The target is a gamma-glutamylcyclotransferase family protein from Endopterygota, or possibly one domain of it: MLMLKGVTTKEMNLHKIFVYGTLKRNEPNHSWFAKNAEGYYKYIGDAKTVEKLPLIIATKYNVPFILKSPGNGTNIIGEVYEVDDKVFADLDILEEYPDFYTREQFDVTLLNGGSSVKVWIYVIQNFNPKLLNETYYESYSNSGSHGKPYDPRDASTLEELNA

The starting design is a 65-residue minibinder: QSPAVRALLEAYQRLRRSPASRREKIRQFFEAFRRAREAARNDPEARQELAEVFRQAIAELRRQQ

Co-folded model of the target and the binder:
Amino acid sequence: MLMLKGVTTKEMNLHKIFVYGTLKRNEPNHSWFAKNAEGYYKYIGDAKTVEKLPLIIATKYNVPFILKSPGNGTNIIGEVYEVDDKVFADLDILEEYPDFYTREQFDVTLLNGGSSVKVWIYVIQNFNPKLLNETYYESYSNSGSHGKPYDPRDASTLEELNA
Amino acid sequence: QSPAVRALLEAYQRLRRSPASRREKIRQFFEAFRRAREAARNDPEARQELAEVFRQAIAELRRQQ
Repeated sequence: MLMLKGVTTKEMNLHKIFVYGTLKRNEPNHSWFAKNAEGYYKYIGDAKTVEKLPLIIATKYNVPFILKSPGNGTNIIGEVYEVDDKVFADLDILEEYPDFYTREQFDVTLLNGGSSVKVWIYVIQNFNPKLLNETYYESYSNSGSHGKPYDPRDASTLEELNA
Repeated sequence: QSPAVRALLEAYQRLRRSPASRREKIRQFFEAFRRAREAARNDPEARQELAEVFRQAIAELRRQQ
């Protein structure tokens, strides 16, 4: 199956993933990594996007989304994880890639040393441009003062984001 | 057929008929899969079947929308 017990004779393919929403530590879906992912994952550090991107909270389920509109928004603070092919495939399922989220590579700067690394970010590519008028966040917290607590019944759709 | 595999198939059928959103169904099915793998922790053949069932069921759940 996958690398177990920390010893393998196979070379792993490792991917850097930037999470910015409910998968962050201390956020509602973080436990998915430990409970439901099948494979290797490792928290690398907090990071900030080099490029500005719009991080908004949208739909009636109050979901944090990065919109694919580079140059707009903020330099977003999030978390970098290193994952193997299996966890990466599981994330694609969880995020409904490519039917809901797409994913793109961006540069981020690690906050604990200033290193720049290229990471995958799940973003919304197709959205009504009026969403660019929403409040932009630098960092997401479910318990933040925005008044939009995440609803774990999340049934958000692209139709909603294009309405 | 292994009880763990049957349990995962039953979870899929329940979720398929459920009014829950596709997104919620996928999350719940990850949990059902975790439980089934734990139940089959000492049965490598069943664990292989569980992985195959999981992939097929996910594909079907994604087609619902």

The site combines a hydrophobic patch (target Trp32, Ile93 and Leu94) with loops bearing acidic residues (target Glu38, Glu96, Asp99 and Asp154). The binder meets it mainly through helix 2, with help from helix 3. All structures and outcomes here are computed predictions, and binding has not been measured.

Every substitution is in the binder. Each mutant is built on, and compared with, the best design so far, called the reference.

## Mutant 1

Problem: Arg37, in helix 2, forms a salt bridge with target Glu38. How does p.Arg37His bind compared with the starting design?

Solution: It is predicted to bind more tightly and becomes the reference. His37 rests against target Glu38 without the bridge. Contacts also shift elsewhere, with binder Arg23 reaching the backbone of target Ser156, so the benefit may be indirect.

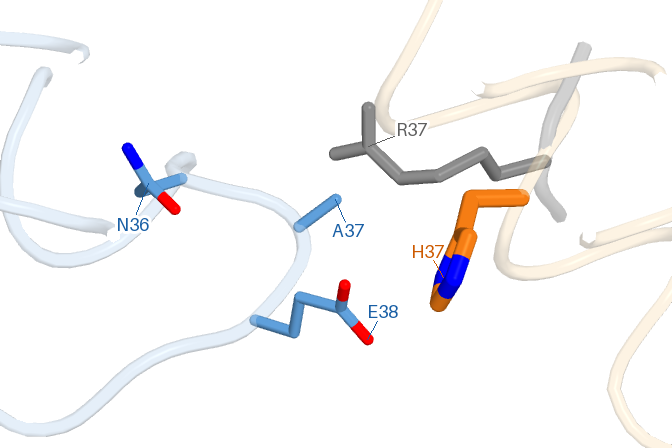
The p.Arg37His substitution, old side chain gray and new orange, with target Asn36, Ala37 and Glu38 in blue. Only one of the repeated predictions is pictured each time, with dashes for its possible hydrogen bonds; only those that persist from model to model count as bonds in the text.

## Mutant 2

Problem: In helix 2, Arg23 pairs with target Glu96 and Asp154, while Arg34 leans on target Lys35. Should you prioritize p.Arg23Leu + p.Arg34Val?

Solution: No, predicted binding falls sharply, and no reliable complex emerges. Leucine cannot form salt bridges, which is a plausible cause, though either substitution could be responsible.

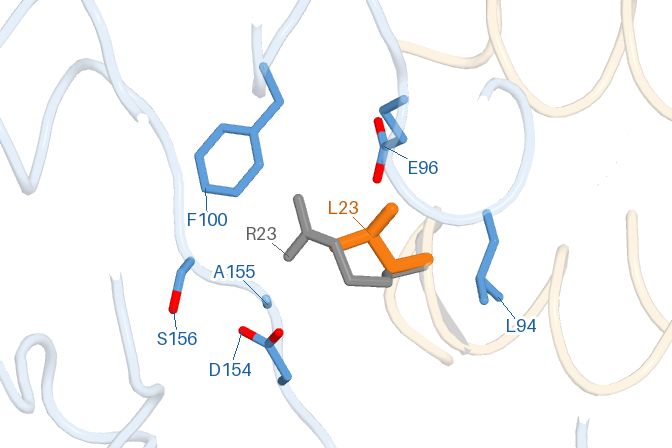
The p.Arg23Leu substitution with target Glu96, Phe100 and Asp154.

## Mutant 3

Problem: Glu24, in helix 2, lies against target Arg153. What is the binding verdict on p.Glu24Asp?

Solution: Unfavorable: predicted binding is much weaker, and the binder's placement is uncertain. Aspartate keeps the charge but is one carbon shorter, suggesting that reach matters here.

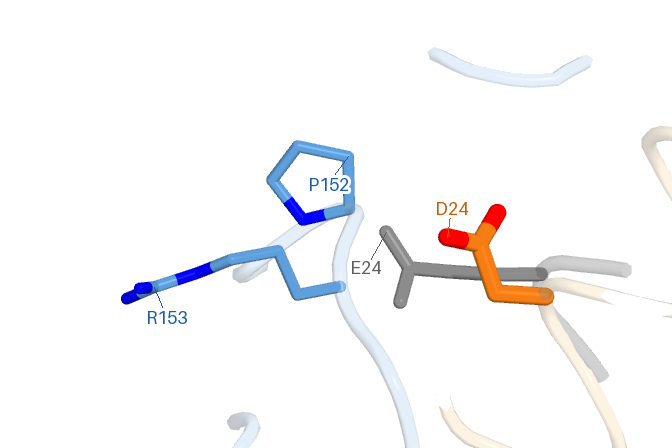
The p.Glu24Asp substitution with target Pro152 and Arg153.

## Mutant 4

Problem: Arg62, in helix 3, pairs with target Asp99 and hydrogen-bonds to the backbone of target Tyr97. Does p.Arg62Gly hold onto the target as well as before?

Solution: No, it is predicted to hold on far less well, with no dependable docking. Besides removing those contacts, flexible glycine may destabilize the helix.

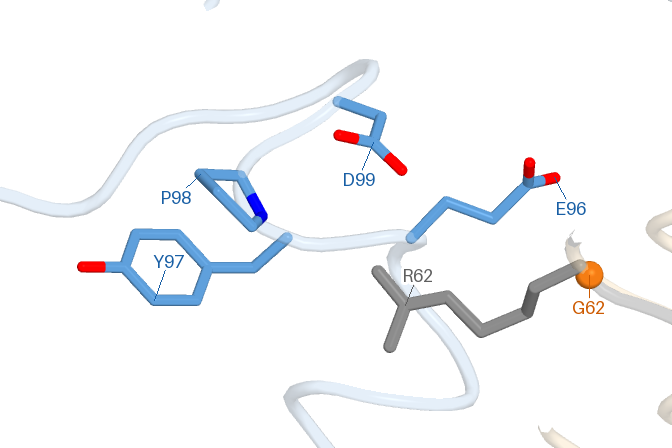
The p.Arg62Gly substitution with target Tyr97 and Asp99.

## Mutant 5

Problem: The substitution p.Glu24Arg reverses the charge that touches target Arg153. What happens to complex formation?

Solution: It is predicted to be strongly disfavored, leaving no trustworthy contacts to inspect. The arginines may repel each other, although the aspartate result suggests that size counts as well as charge.

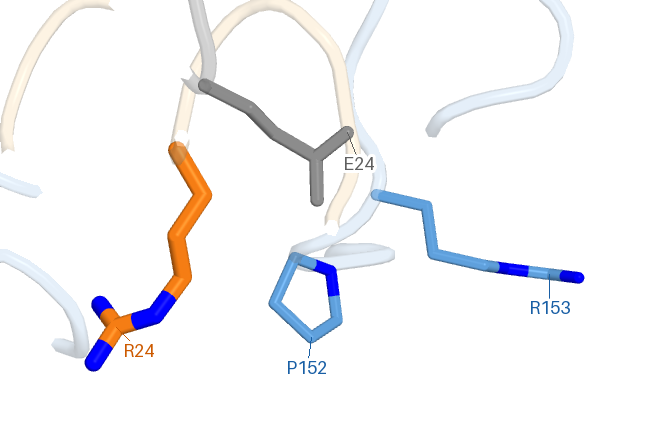
The p.Glu24Arg substitution with target Pro152 and Arg153.

## Mutant 6

Problem: Binder Arg34 rests against target Lys35. Does p.Arg34Asp help, hurt or make no difference?

Solution: It hurts predicted binding badly, and the complex is poorly defined. An acid near lysine looks attractive, but aspartate lacks arginine's long hydrocarbon stem, which probably supplies useful packing.

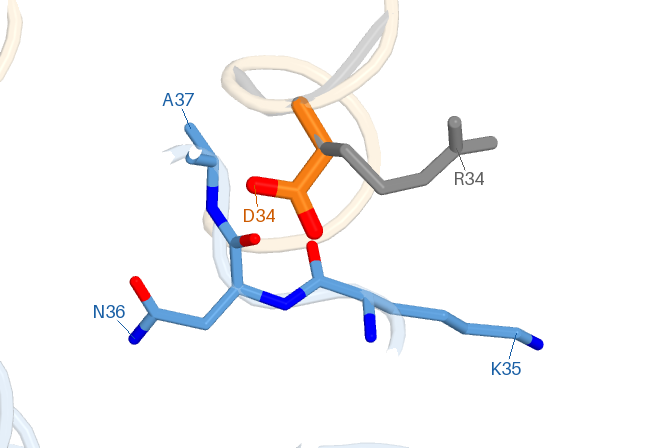
The p.Arg34Asp substitution with target Lys35, Asn36 and Ala37.

## Mutant 7

Problem: Ile26, in helix 2, only grazes target Ile93 and Glu96. How does p.Ile26Val bind compared with the reference?

Solution: It is predicted to bind far more weakly and cannot be placed reliably. Such light contacts do not explain so large a loss from removing one carbon.

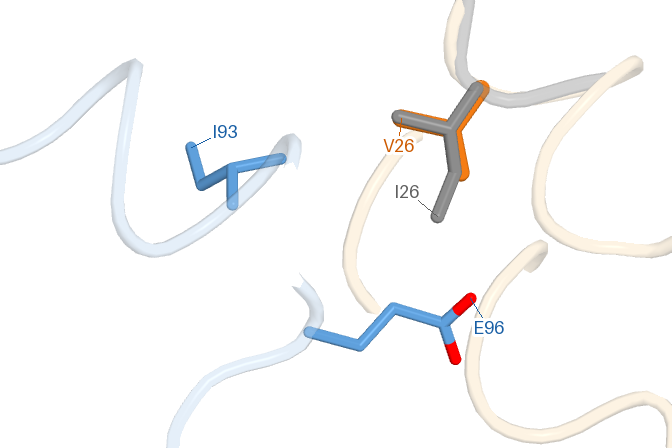
The p.Ile26Val substitution with target Ile93 and Glu96.

## Mutant 8

Problem: Arg27, in helix 2, touches target Leu94 and hydrogen-bonds to the backbone of target Pro152. Binder Arg62 engages target Tyr97 and Asp99. Should you prioritize p.Arg27Tyr + p.Arg62Ser?

Solution: No, computed binding drops steeply. Tyr27 hydrogen-bonds to target Asn29 and meets target Trp32 and Leu94, while Ser62 merely brushes target Glu96. New contacts do not guarantee improvement, and the effects of these two substitutions cannot be separated.

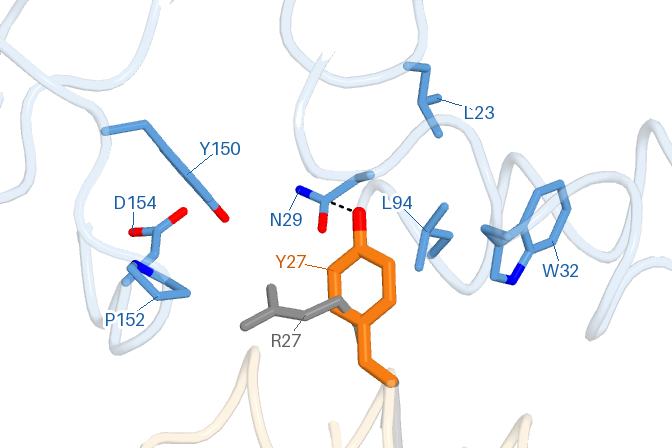
The p.Arg27Tyr substitution with target Asn29, Trp32, Leu94 and Pro152.

## Mutant 9

Problem: The substitution p.Arg34Phe puts an aromatic ring where arginine meets target Lys35. What is the binding verdict?

Solution: Favorable: predicted binding is much stronger, and this mutant, which also carries His37, becomes the reference. Phe34 lies against target Trp32, Lys35 and Asn36, probably extending the hydrophobic contact made by binder Phe30 one turn away. Elsewhere, binder Arg22 gains a salt bridge to target Asp99, while binder Ser21 loses its hydrogen bond to target Asp154.

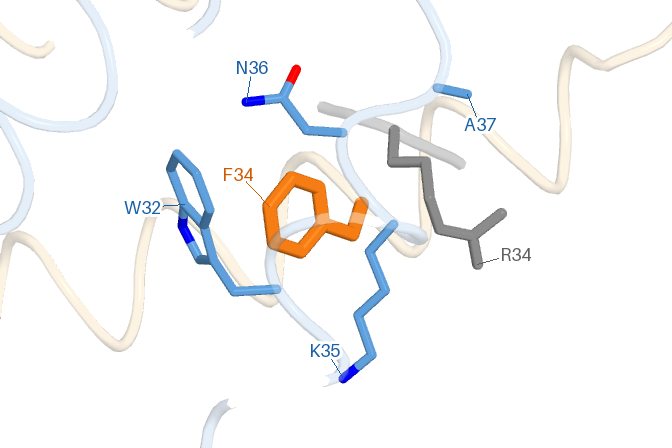
The p.Arg34Phe substitution with target Trp32, Lys35 and Asn36.

## Mutant 10

Problem: Ser21, in a binder loop, now skims target Ala155. Phe30, in helix 2, sits against target Trp32, Asp90, Ile93 and Leu94. Does p.Ser21Phe + p.Phe30Tyr hold on as well as before?

Solution: No, its modelled hold is far weaker, with no clear binding arrangement. The tyrosine hydroxyl may suit the largely nonpolar patch poorly, or the loop may not accommodate a ring.

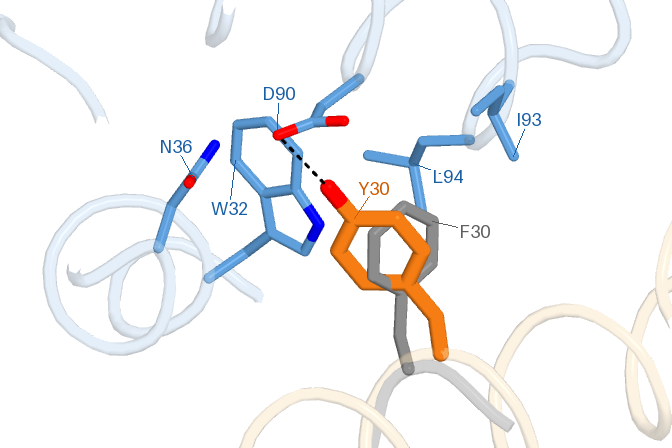
The p.Phe30Tyr substitution with target Trp32, Asp90, Ile93 and Leu94.

## Mutant 11

Problem: In this reference, binder Arg27 forms a salt bridge with target Asp154. How does p.Arg27Ile affect complex formation?

Solution: The complex is predicted to be much less favored. Ile27 touches target Leu94 but cannot pair with an acid, and binder Arg22 loses its bridge to target Asp99. Nonpolar contact seems a poor replacement for charge here.

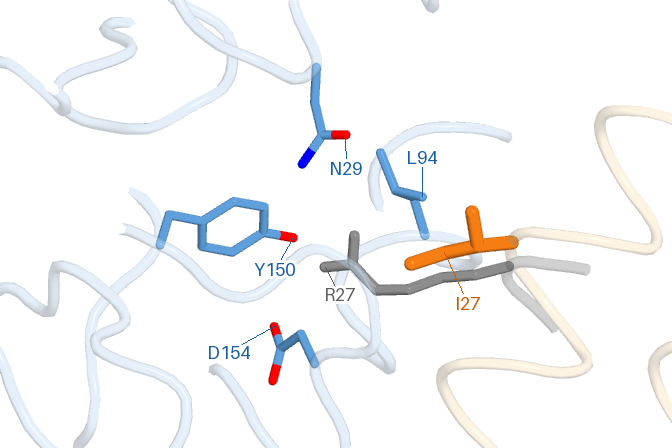
The p.Arg27Ile substitution with target Leu94, Tyr150 and Asp154.

## Mutant 12

Problem: Binder Phe34 contacts target Trp32, Lys35 and Asn36. Is p.Phe34Thr helpful, harmful or neutral?

Solution: Very harmful to predicted binding. Thr34 hydrogen-bonds to the backbone of target Lys35, but this apparently cannot replace the broad surface of the ring.

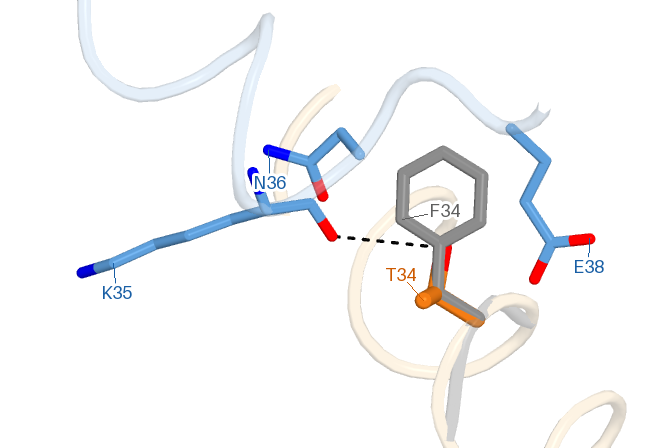
The p.Phe34Thr substitution with target Lys35, Asn36 and Glu38.

## Mutant 13

Problem: Binder Arg23 bridges target Glu96 and Asp154 and touches target Phe100, Ala155 and Ser156. How does p.Arg23His bind compared with the reference?

Solution: It is expected to bind much more weakly. His23 hydrogen-bonds to both acids but loses the salt bridges and most of the packing. Shorter and usually neutral, histidine probably complements this acidic site less well.

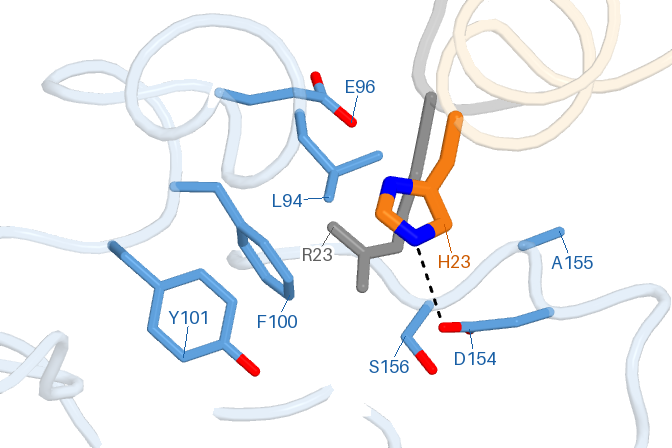
The p.Arg23His substitution with target Glu96, Phe100 and Asp154.

## Mutant 14

Problem: The substitution p.Phe30Trp enlarges the ring lying against target Trp32, Asp90, Ile93 and Leu94. Does it deserve priority?

Solution: No, predicted binding falls a long way, and the docking is unreliable. Tryptophan may be too bulky for a space that fits phenylalanine.

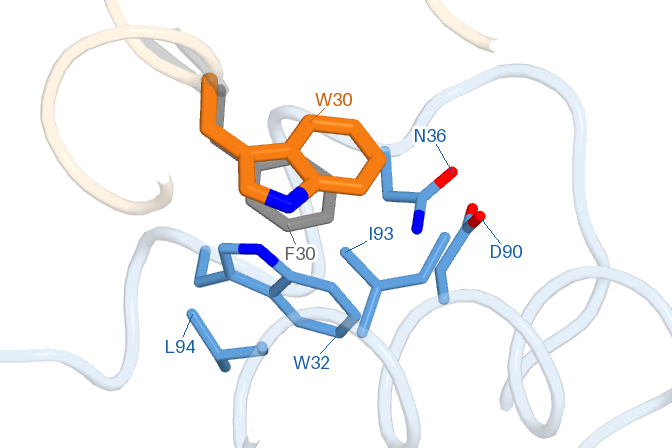
The p.Phe30Trp substitution with target Trp32, Ile93 and Leu94.

## Mutant 15

Problem: Binder Glu24 now touches target Ala155, and binder Ile26 rests on target Ile93 and Glu96. What is the verdict on p.Glu24Met + p.Ile26Leu?

Solution: Unfavorable: computed binding is far weaker. Met24 lies against target Arg153, while Leu26 keeps target Glu96 but loses Ile93. Lost polarity at position 24 or altered branching at 26 could each contribute.

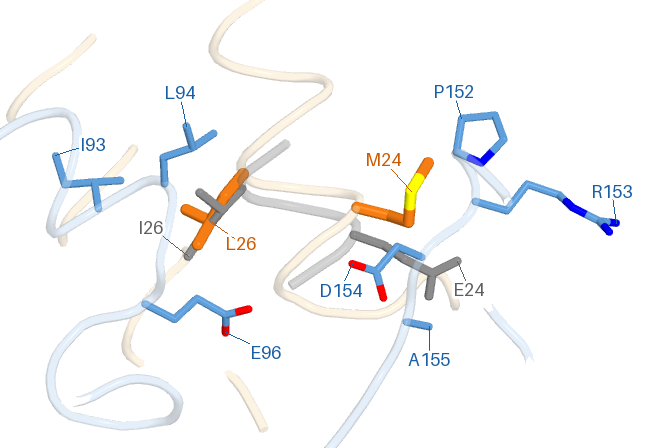
The p.Glu24Met + p.Ile26Leu substitutions with target Ile93, Glu96, Arg153 and Ala155.

## Mutant 16

Problem: Binder Phe30 and Phe34 both contact target Trp32 and its surroundings. Does p.Phe30Asn + p.Phe34Tyr keep as good a hold?

Solution: No, the predicted hold is much poorer, with no convincing complex. Small, polar asparagine probably leaves the hydrophobic patch uncovered. The effect of Tyr34 alone is unknown.

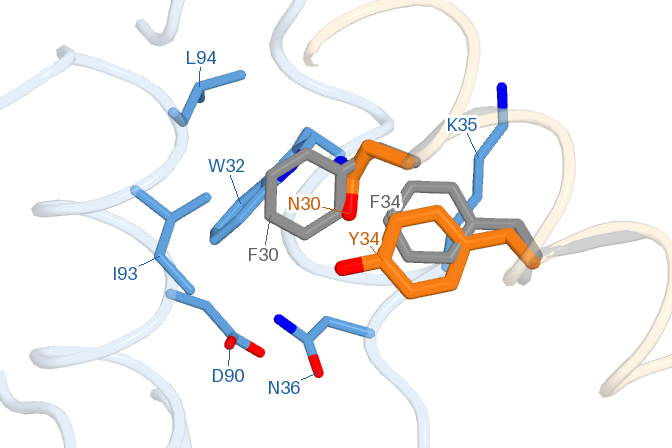
The p.Phe30Asn + p.Phe34Tyr substitutions with target Trp32, Lys35, Ile93 and Leu94.

## Mutant 17

Problem: Binder Arg23 and Arg27 both pair with target Asp154, and Arg23 also with target Glu96. What does p.Arg23His + p.Arg27Gln do to complex formation?

Solution: It is predicted to disfavor it strongly. His23 again hydrogen-bonds to the acids, while Gln27 makes only glancing contacts. Lost positive charge is a likely cause, but His23 is already damaging alone, so the share due to Gln27 is unclear.

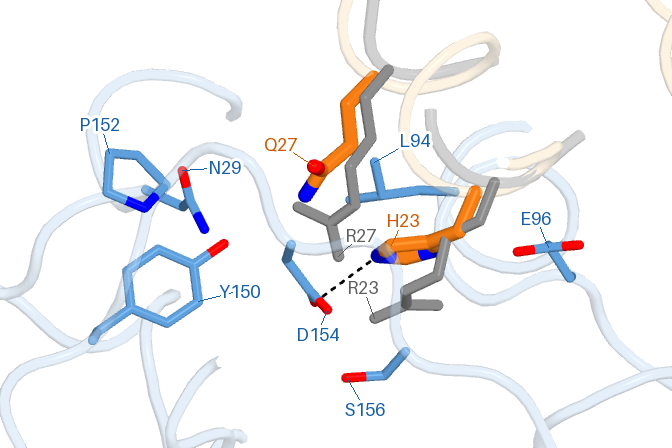
The p.Arg23His + p.Arg27Gln substitutions with target Glu96, Tyr150 and Asp154.

## Mutant 18

Problem: Binder Glu24 touches target Ala155, and Lys-sized contacts aside, Arg47 in helix 3 scarcely reaches target Glu38. Does p.Glu24Gln + p.Arg47Lys help, hurt or change nothing?

Solution: It helps predicted binding, and both substitutions join the reference. Gln24 keeps the contact with target Ala155 and hydrogen-bonds to the backbone of target Arg153, plausibly because it offers a donor at glutamate's length. Lys47 forms a salt bridge with target Glu38. Either or both could account for the gain.

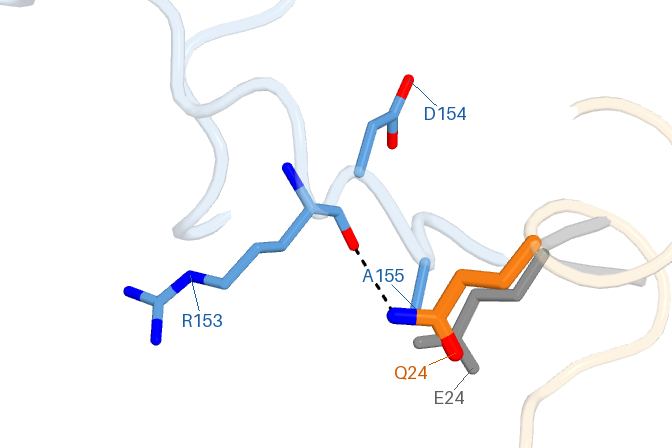
The p.Glu24Gln substitution with target Arg153, Asp154 and Ala155.

## Mutant 19

Problem: Binder Arg62 still engages target Asp99 and the backbone of target Tyr97. How does p.Arg62Gln bind compared with the reference?

Solution: It is predicted to bind about as well, and the reference keeps Arg62. Gln62 loses both interactions and only brushes target Ile93, so they appear dispensable in this design. Glutamine suits a helix better than glycine or serine, which may explain the contrast, though those were tried on an earlier reference.

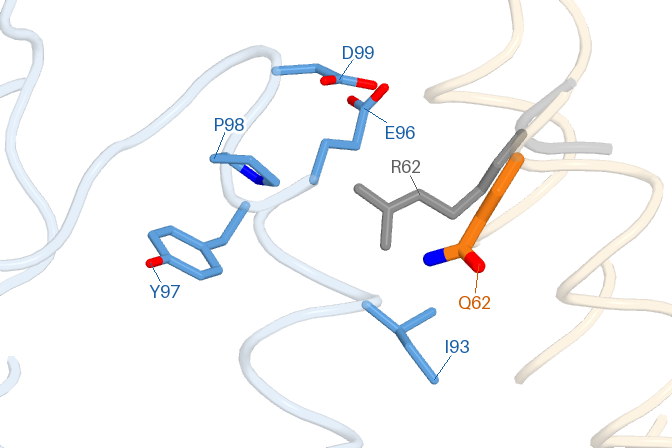
The p.Arg62Gln substitution with target Ile93, Tyr97 and Asp99.

## What this target wants

The best design is mutant 18, carrying p.Glu24Gln + p.Arg34Phe + p.Arg37His + p.Arg47Lys. Its interface is confidently modelled, and it is predicted to bind far better than the start.

Its sequence is: QSPAVRALLEAYQRLRRSPASRRQKIRQFFEAFFRAHEAARNDPEAKQELAEVFRQAIAELRRQQ

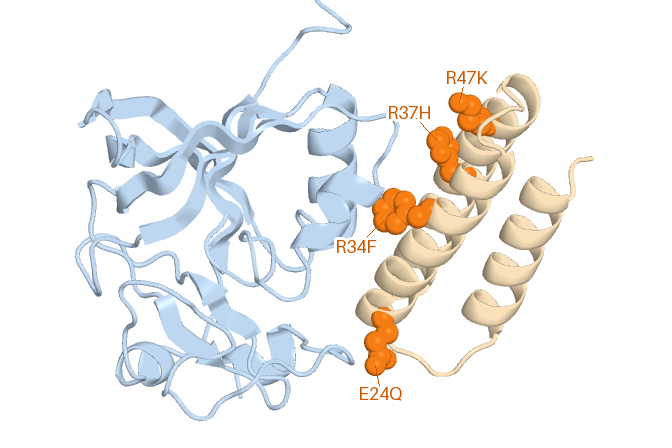
The final complex, with the target pale blue, the binder pale orange and side chains that differ from the start as orange spheres.

The predictions favor a binder helix with a positive end and an aromatic middle. Binder Arg22, Arg23 and Arg27 meet target Glu96, Asp99 and Asp154, with single substitutions supporting arginine at 23 and 27. Binder Phe30 and Phe34 cover the patch around target Trp32, and isoleucine is preferred at 26, beside target Ile93.

At the edges, they favor binder His37 against target Glu38, and binder Gln24 together with Lys47. Binder position 62 accepts arginine or glutamine. They argue against removing the charge at 23 or 27, enlarging the ring at 30, placing small polar residues at 34, shortening 26, using aspartate or arginine at 24, and putting glycine at 62.